Researcher: The surface this nanobody covers is a largely helical, acid-rich face of a dihydroxyacetone kinase-like protein from Rhizobiaceae.

The target sequence is: MIRSLDLIEMFSEIAVAMTENRERLCQLDSEGGDGDHGMTMTYVFTALEDAFSALEPAATTPAELFDMTAETFLKVDSRAAALYASGFRRAGSVLMRRKTISPEEFGKALSAIGSSFRDKGKPGVERRNVADVWELAIGAYLDSLKQGLTLPEALDTALAAANNNRTMAEAGRKAGSDNKPDFTGYDAGGASALLIIRAMRDTFSE

The starting nanobody is: QVQLVESGGGLVQAEGSLRLSCLVSGDTIRKKIMGWYRQAPGKQREFVARILRRGTTAYADSVRGRFTISKDNSKKTLYLQMGSLQPEDTAVYYCRLLEDPSYWGQGTQVTVSS

Predicted structure:
């Protein structure tokens, strides 16, 4: 079962990942966007970290965390923020207001986020966008749960699927050699989605 | 059953340093989320620093670069190294073990004089 404490930790890991990759994401964004995607994602997730630090985890539900995340994205005027705001609102609405959620309920919330990207996003043609990355990751996650795999195993598979636009040698080398994800083949939204999936995997790996 | 006891507070002049300790009894602190909070007179308790299960650290903007959170699992102790202290850092500092339920220490007073 997944507790609000586990999700607060996950959001803190995401905030760190966005901060560490801010300039790289902005550089990717300047190739086809406004050049501020890394700033936007870093701002939102660090604001969430501050807001979540005031919470008592035992008195907070996972659904409430997703609602707060949606509210925080709404404060930013960008297309990426609008997609995430709608996505996290949908995720909050499909969850029961319980103290814990199952890996399957987590999968429903993640699928709800993905529906916003599909409904309001544009299809990626040359480079993977947020919708492409999310669909690959969450599809693999749900399939793994159907096969009886554990939450950590399902998230390992989700991350592997999200990385499946590179040769295995390149993926293995980057993962072992310099601690920075390879963004080749992703736009800025796809790259930040990859960082989110990686943070989820890292949070639940033990 | 779990208890958190803070120590290391006191009176210090501006630009000084202090090191706070939080001893945990009754449980391990290995792979636990822990943090420091503070409450100035007449204000709400506010976040200062947090250390996550995997060692990632986070800080409030007002202390980033001046304070360092760390822990020693074998001594069951959480630390806060506070440098470049200013009068606005004056508060009661609380240790927190973020669990379900959370545990809090009783607090230690830090007073920074100008």
């Amino acid at each position: 079962m997944i507790r609000s404490l586990d999700l607060i930790e996950m959001f803190s890991e995401i905030a760190v990942a966005m901060t560490e990759n801010r300039e790289r994401l902005c550089q990717l964004d300047s190739e086809g966007g406004d050049g501020d995607h890394g700033m936007t994602m870093t701002y939102v997730f660090t604001a969430l970290e501050d807001a979540f630090s005031a919470l008592e985890p035992a008195a907070t539900t996972p659904a409430e965390l997703f609602d707060m995340t949606a509210e925080t994205f709404l404060k930013v005027d960008s297309r990426a923020a609008a997609l995430y705001a709608s996505g996290f609102r949908r995720a909050g609405s499909v969850l029961m207001r319980r103290k814990t959620i199952s890996p399957e309920e987590f999968g429903k919330a993640l699928s709800a986020i993905g529906s916003s990207f599909r409904d309001k996003g544009k299809p990626g043609v040359e480079r993977r966008n947020v919708a492409d990355v999310w669909e690959l990751a969450i599809g693999a996650y749900l399939d793994s749960l159907k096969q009886g795999l554990t939450l950590p195993e399902a998230l390992d598979t989700a991350l592997a699927a999200a990385n499946n636009n590179r040769t295995m040698a390149e993926a293995g080398r980057k993962a072992g050699s310099d601690n920075k994800p390879d963004f080749t083949g992703y736009d800025a939204g796809g790259a930040s989605a990859l960082l989110i999936i990686r943070a989820m995997r890292d949070t639940f790996s033990e | 059953q779990v208890q958190l006891v803070e120590s290391g507070g006191g009176l210090v002049q501006a630009e000084g340093s202090l090191r706070l300790s939080c001893l945990v009894s009754g449980d391990t602190i290995r792979k636990k989320i822990m943090g420091w909070y503070r409450q100035a007179p007449g204000k709400q308790r506010e976040f200062v620093a947090r250390i996550l299960r995997r060692g990632t650290t986070a800080y409030a903007d007002s202390v980033r670069g001046r304070f360092t959170i760390s822990k020693d699992n074998s001594k069951k102790t959480l630390y806060l190294q506070m440098g470049s202290l200013q009068p606005e850092d004056t508060a009661v500092y609380y240790c927190r073990l973020l669990e379900d339920p959370s545990y809090w220490g009783q607090g230690t007073q830090v007073t920074v004089s100008s």

How do they meet?

Modeller: With each chain numbered sequentially, CDR2 lies against target Glu9, Ser12, Glu13 and Val16, while CDR3 reaches target Leu5 and the loop around Glu56. All structures and binding outcomes here are predictions, with no measurements behind them. Each nanobody mutant is built on and compared with the best design so far, the template.

Researcher: What is your best estimate: does R53K with D100K strengthen, weaken or preserve binding?

Modeller: It weakens it greatly, by this estimate. In the template, Arg53 forms a salt bridge with target Glu9, and Asp100 rests against target Ala58. The mutant cannot be placed reliably, so its contacts are unknown.

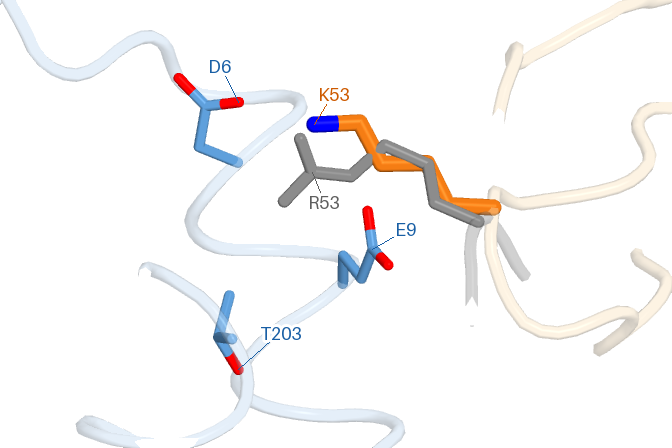
R53K near target Asp6, Glu9 and Thr203, with the old side chain gray, the new one orange and target residues blue. Throughout, dashed lines are the polar contacts of just the one model drawn; the text follows the consensus of the predictions, so the two can differ.

Researcher: Summarise the binding consequence of R54N with A58R.

Modeller: Reduced binding is predicted. Binder position 54 trades contact with target Asp202 for a hydrogen bond to Glu13. The new Arg58 meets target Ala15 and Val16 and pairs with Glu49. However, binder Thr56 loses its hydrogen bond to target Glu13, and the losses may outweigh the gains.

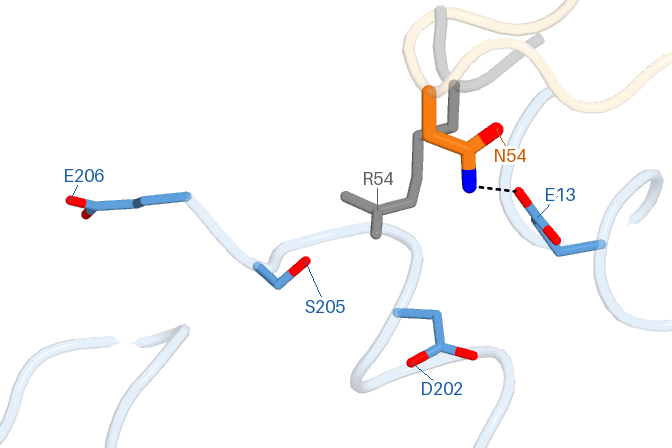
R54N beside target Glu13, Asp202 and Ser205.

Researcher: What do L52K, R53H and R96F do to binding?

Modeller: They sharply weaken predicted binding, leaving no dependable pose. Binder Leu52 lies against target Glu9 and Ser12, while the two arginines pair with target Glu9 and Glu56. Removing both salt bridges is a plausible cause.

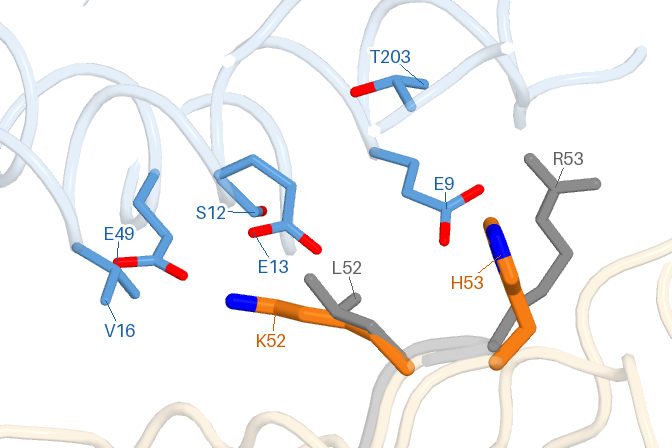
L52K and R53H laid onto the template's pose, near target Glu9, Ser12 and Glu13.

Researcher: Would you expect R54E, P101R and S102N to strengthen, weaken or preserve binding?

Modeller: I would expect much weaker binding. The template's Arg54 touches target Asp202, its Pro101 grazes target Ala58, and its Ser102 hydrogen-bonds to target Glu56. The new arrangement is uncertain, but a glutamate near that aspartate could be repelled.

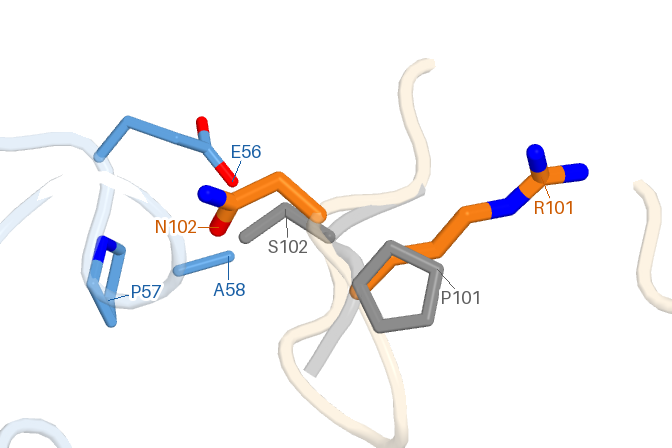
S102N and P101R laid onto the template's pose, beside target Glu56, Pro57 and Ala58.

Researcher: Sum up the effect of R53K, L98M and E99T.

Modeller: Greatly enhanced binding is predicted, and this becomes the template. Locally, little changes: binder Lys53 keeps the salt bridge and backbone hydrogen bond to target Glu9, while Met98 still contacts target Leu5 and Thr99 only brushes it. Elsewhere in the binder, Arg54 gains a salt bridge to target Asp202, Arg64 meets target Thr19, and Arg96 bonds to the backbone of target Ser53. Shedding a negative charge may suit this acidic surface.

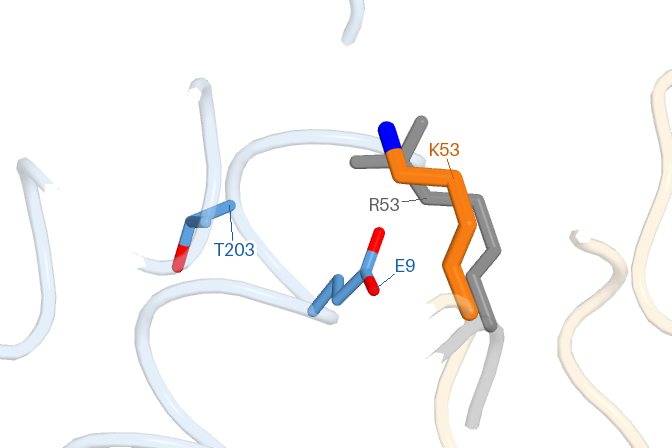
R53K beside target Glu9 and Thr203.

Researcher: What happens to binding with L52V and T57S?

Modeller: It weakens greatly in the prediction. Binder Leu52 spans target Glu9, Ser12 and Glu13, whereas the shorter valine reaches only Glu9. Either residue at binder position 57 just skims target Val16, so lost packing at 52 seems the likelier cause.

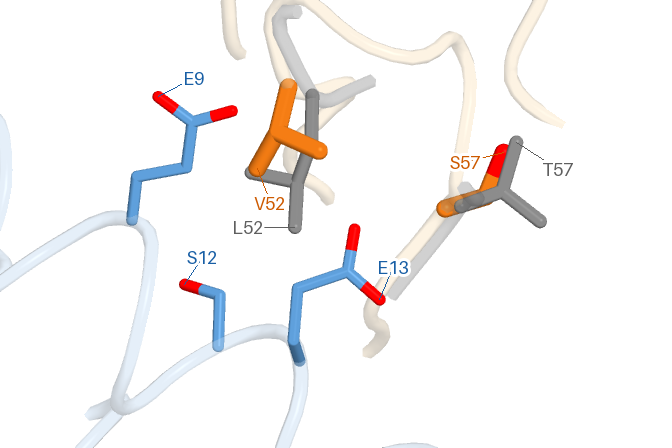
L52V and T57S with target Glu9, Ser12 and Glu13.

Researcher: By your estimate, do L52H and M98V strengthen, weaken or preserve binding?

Modeller: They weaken it severely, by this estimate, and the pose is unresolved. A polar ring replaces the leucine lying along the target helix, and valine may fall short of target Leu5, which methionine reaches.

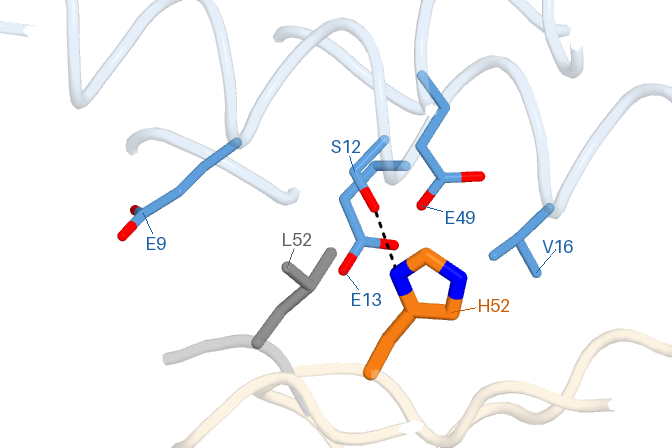
L52H among target Glu9, Ser12, Glu13 and Val16.

Researcher: Summarise the consequence of R50K, R54H, A58F and S102I.

Modeller: Much reduced predicted binding, with no trustworthy placement. The mutations put at risk salt bridges from binder Arg50 to target Glu49 and from binder Arg54 to target Glu13 and Asp202. They also add bulk at binder position 58 and remove the hydroxyl that bonds to target Glu56. Their effects cannot be separated.

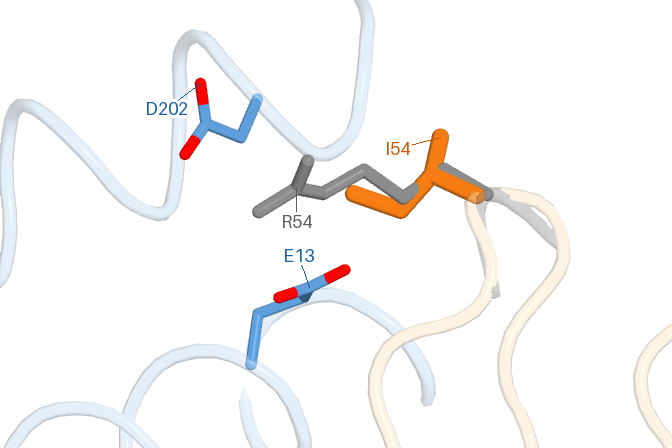
R54I laid onto the template's pose, near target Glu13 and Asp202.

Researcher: And the variant carrying R54I, D100Y and S102D?

Modeller: It too is predicted to bind far more weakly, with its pose unsettled. It removes the salt bridges of binder Arg54 and the one between binder Asp100 and target Arg3. It also puts an acid where serine bonds to target Glu56, which probably adds repulsion.

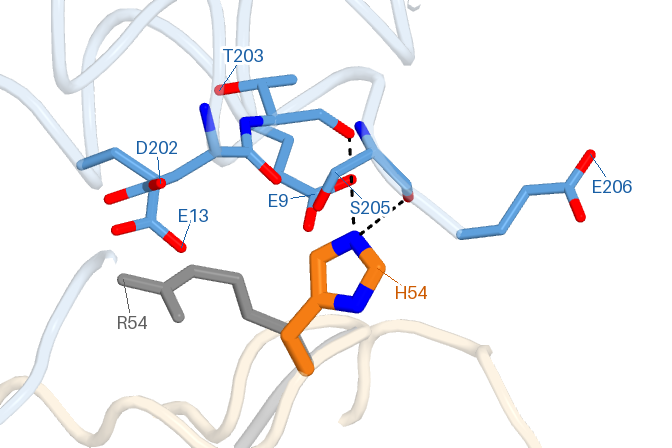
R54H near target Glu13, Asp202 and Ser205.

Researcher: Is L52I with T99H likely to strengthen, weaken or preserve binding?

Modeller: It weakens it greatly, by this estimate. Binder Ile52 keeps only target Glu13 of leucine's packing partners, and His99 makes merely glancing contacts. Binder Lys53 and Thr56 lose their hydrogen bonds to target Glu9 and Glu13. Isoleucine is as large as leucine but branches nearer the backbone, suggesting that shape matters here.

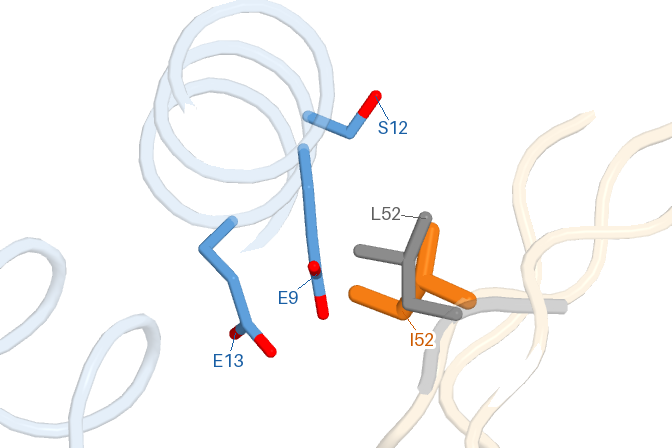
L52I beside target Glu9, Ser12 and Glu13.

Researcher: Give me the binding consequence of L52I, R96P and D100W.

Modeller: Greatly reduced binding is predicted, and the new contacts cannot be assigned. Binder Arg96 holds the target backbone at Ser53 and Leu55 and pairs with Glu56, which proline cannot do. Tryptophan likewise cannot replace the salt bridge to target Arg3.

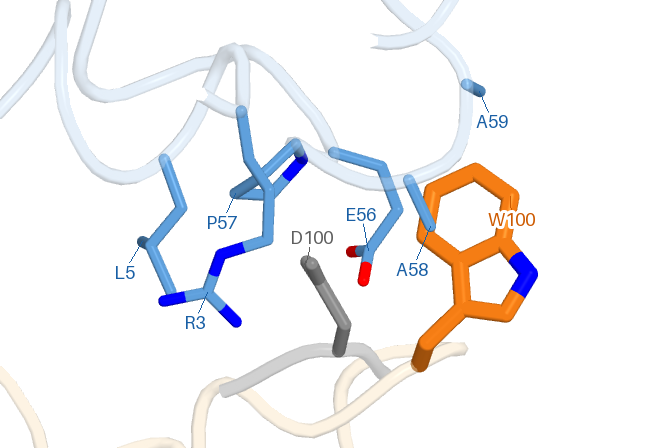
D100W laid onto the template's pose, near target Arg3, Leu5 and Ala58.

Researcher: What do R50S and T56A do to binding?

Modeller: They weaken computed binding considerably. Binder Ser50 scarcely reaches target Glu49, where arginine forms a salt bridge. Binder Ala56 still touches target Val16 but cannot hydrogen-bond to Glu13, which also loses its salt bridge with binder Arg54. These small side chains apparently leave the target's acids short of partners.

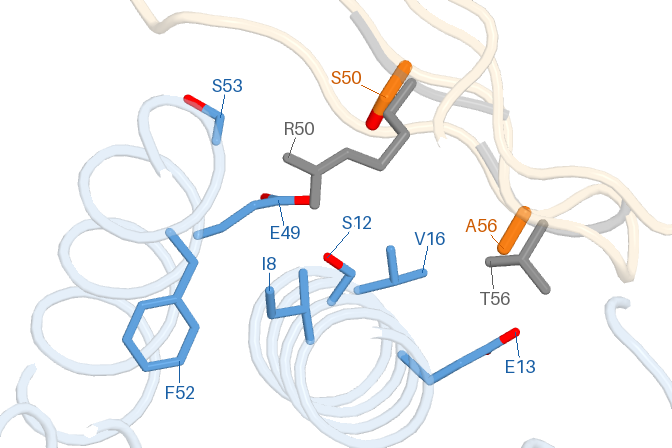
T56A and R50S with target Glu13, Val16 and Glu49.

Researcher: Your estimate for R50V, L52Y, R96K and P101E: stronger, weaker or unchanged?

Modeller: Far weaker, by this estimate, with no clear binding geometry. Valine cannot pair with target Glu49, tyrosine may crowd the helix around target Ser12, and lysine may not reproduce arginine's bonds to the target backbone. The added glutamate could also repel target Glu56.

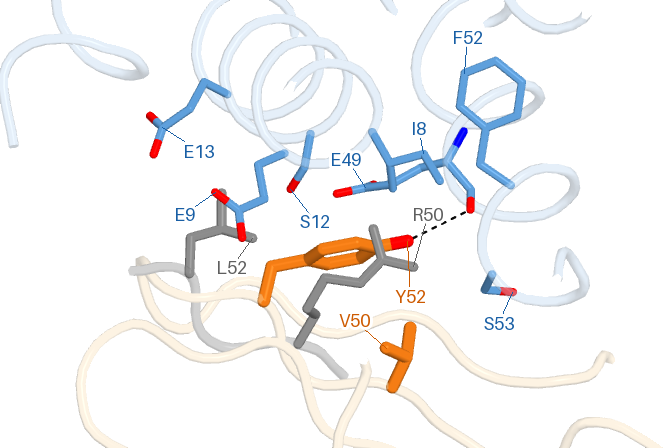
L52Y and R50V near target Glu9, Ser12 and Glu49.

Researcher: Summarise the effect of A58T, M98A and D100Y.

Modeller: Strongly reduced binding is predicted, without a reliable pose. Binder Ala58 has little contact to lose, but Met98 covers target Leu5 and Asp100 pairs with target Arg3. Giving up both interactions could loosen CDR3.

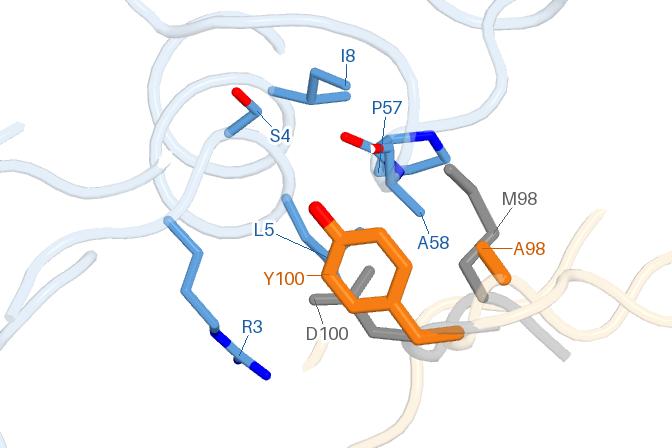
D100Y and M98A near target Arg3, Leu5 and Pro57.

Researcher: What do K53R and M98L do to binding?

Modeller: They strengthen predicted binding, giving a new template. Binder Arg53 keeps the interactions with target Glu9 and adds a salt bridge to Asp6, despite approaching the target's positive Arg3. Binder Leu98 contacts target Pro57 as well as Leu5. Both mutations restore starting residues, so E99T alone accounts for the gain over the start.

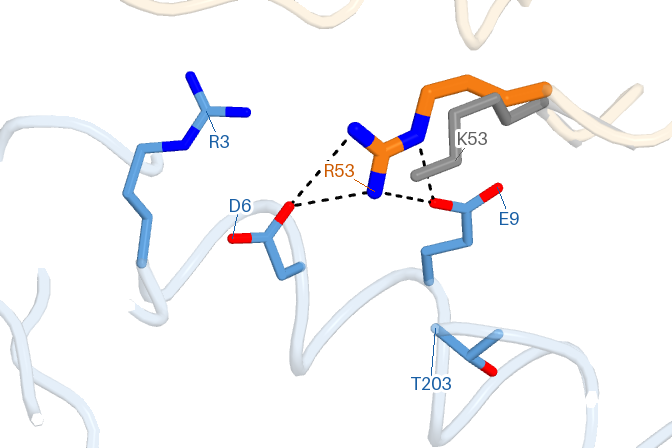
K53R beside target Arg3, Asp6 and Glu9.

Researcher: Would T56R, A58L, P101K and S102A strengthen, weaken or preserve binding?

Modeller: Strengthen it, by this estimate, and this mutant becomes the template. Binder Arg56 replaces threonine's hydrogen bond with salt bridges to target Glu13 and Glu20. Binder Leu58 settles against target Ala15, Val16 and Glu49, where alanine makes little contact. In CDR3, Lys101 stays peripheral, Ala102 keeps only its backbone bond to target Glu56, and Arg96 loses its salt bridge to that residue. The CDR2 gains plausibly dominate, though no mutation is isolated.

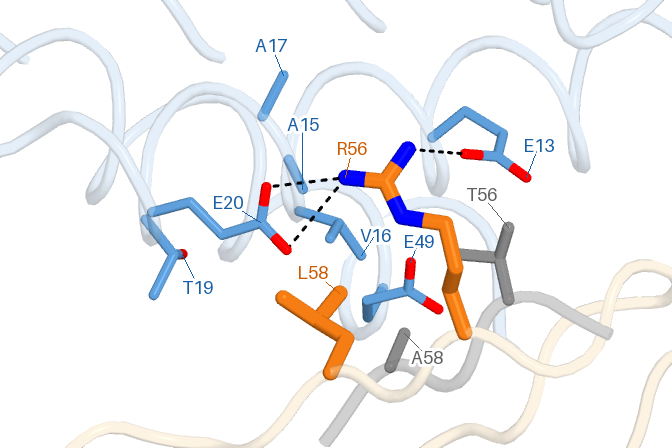
T56R and A58L among target Glu13, Ala15, Val16, Glu20 and Glu49.

Researcher: Sum up the consequence of R53N, L98F, T99I and D100T.

Modeller: Much reduced binding is predicted, and the placement is uncertain. Neutral residues forfeit the salt bridges from binder Arg53 to target Asp6 and from binder Asp100 to target Arg3. Phenylalanine may also fit less well than leucine among target Leu5, Ile8 and Pro57.

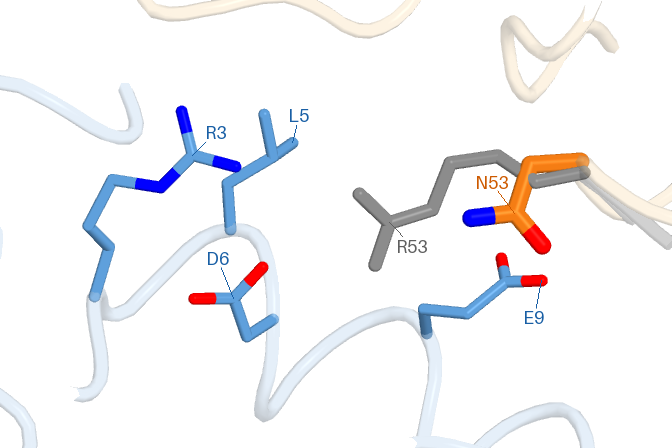
R53N laid onto the template's pose, near target Arg3, Asp6 and Glu9.

Researcher: Which design comes out best overall?

Modeller: The one carrying T56R, A58L, E99T, P101K and S102A. It is predicted to bind far better than the start, with a confidently modelled interface.

Its sequence is: QVQLVESGGGLVQAEGSLRLSCLVSGDTIRKKIMGWYRQAPGKQREFVARILRRGRTLYADSVRGRFTISKDNSKKTLYLQMGSLQPEDTAVYYCRLLTDKAYWGQGTQVTVSS

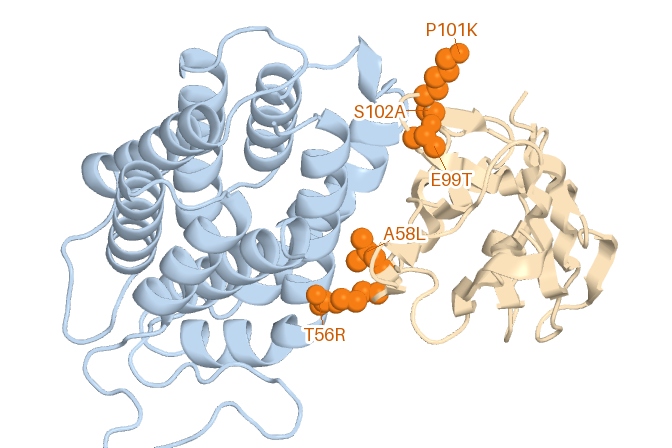
The final complex, with the target pale blue, the binder pale orange and side chains that differ from the start as orange spheres.

Researcher: What does this target want from a binder?

Modeller: The predictions favor an arginine-rich CDR2 facing the target's acids: Arg50 for Glu49, Arg53 for Asp6 and Glu9, Arg54 for Glu13 and Asp202, and Arg56 for Glu13 and Glu20. They favor leucine at binder positions 52 and 58, around target Val16, and at 98, against target Leu5. In CDR3, they favor Arg96 bonding to the target backbone, threonine over glutamate at 99, and Asp100 opposite target Arg3, so positive charge does not suit every site.

They argue against reshaping binder Leu52, shortening the interface arginines or removing the acid at 100. Those changes all come alongside other mutations, so each warning is an inference from recurring predicted losses.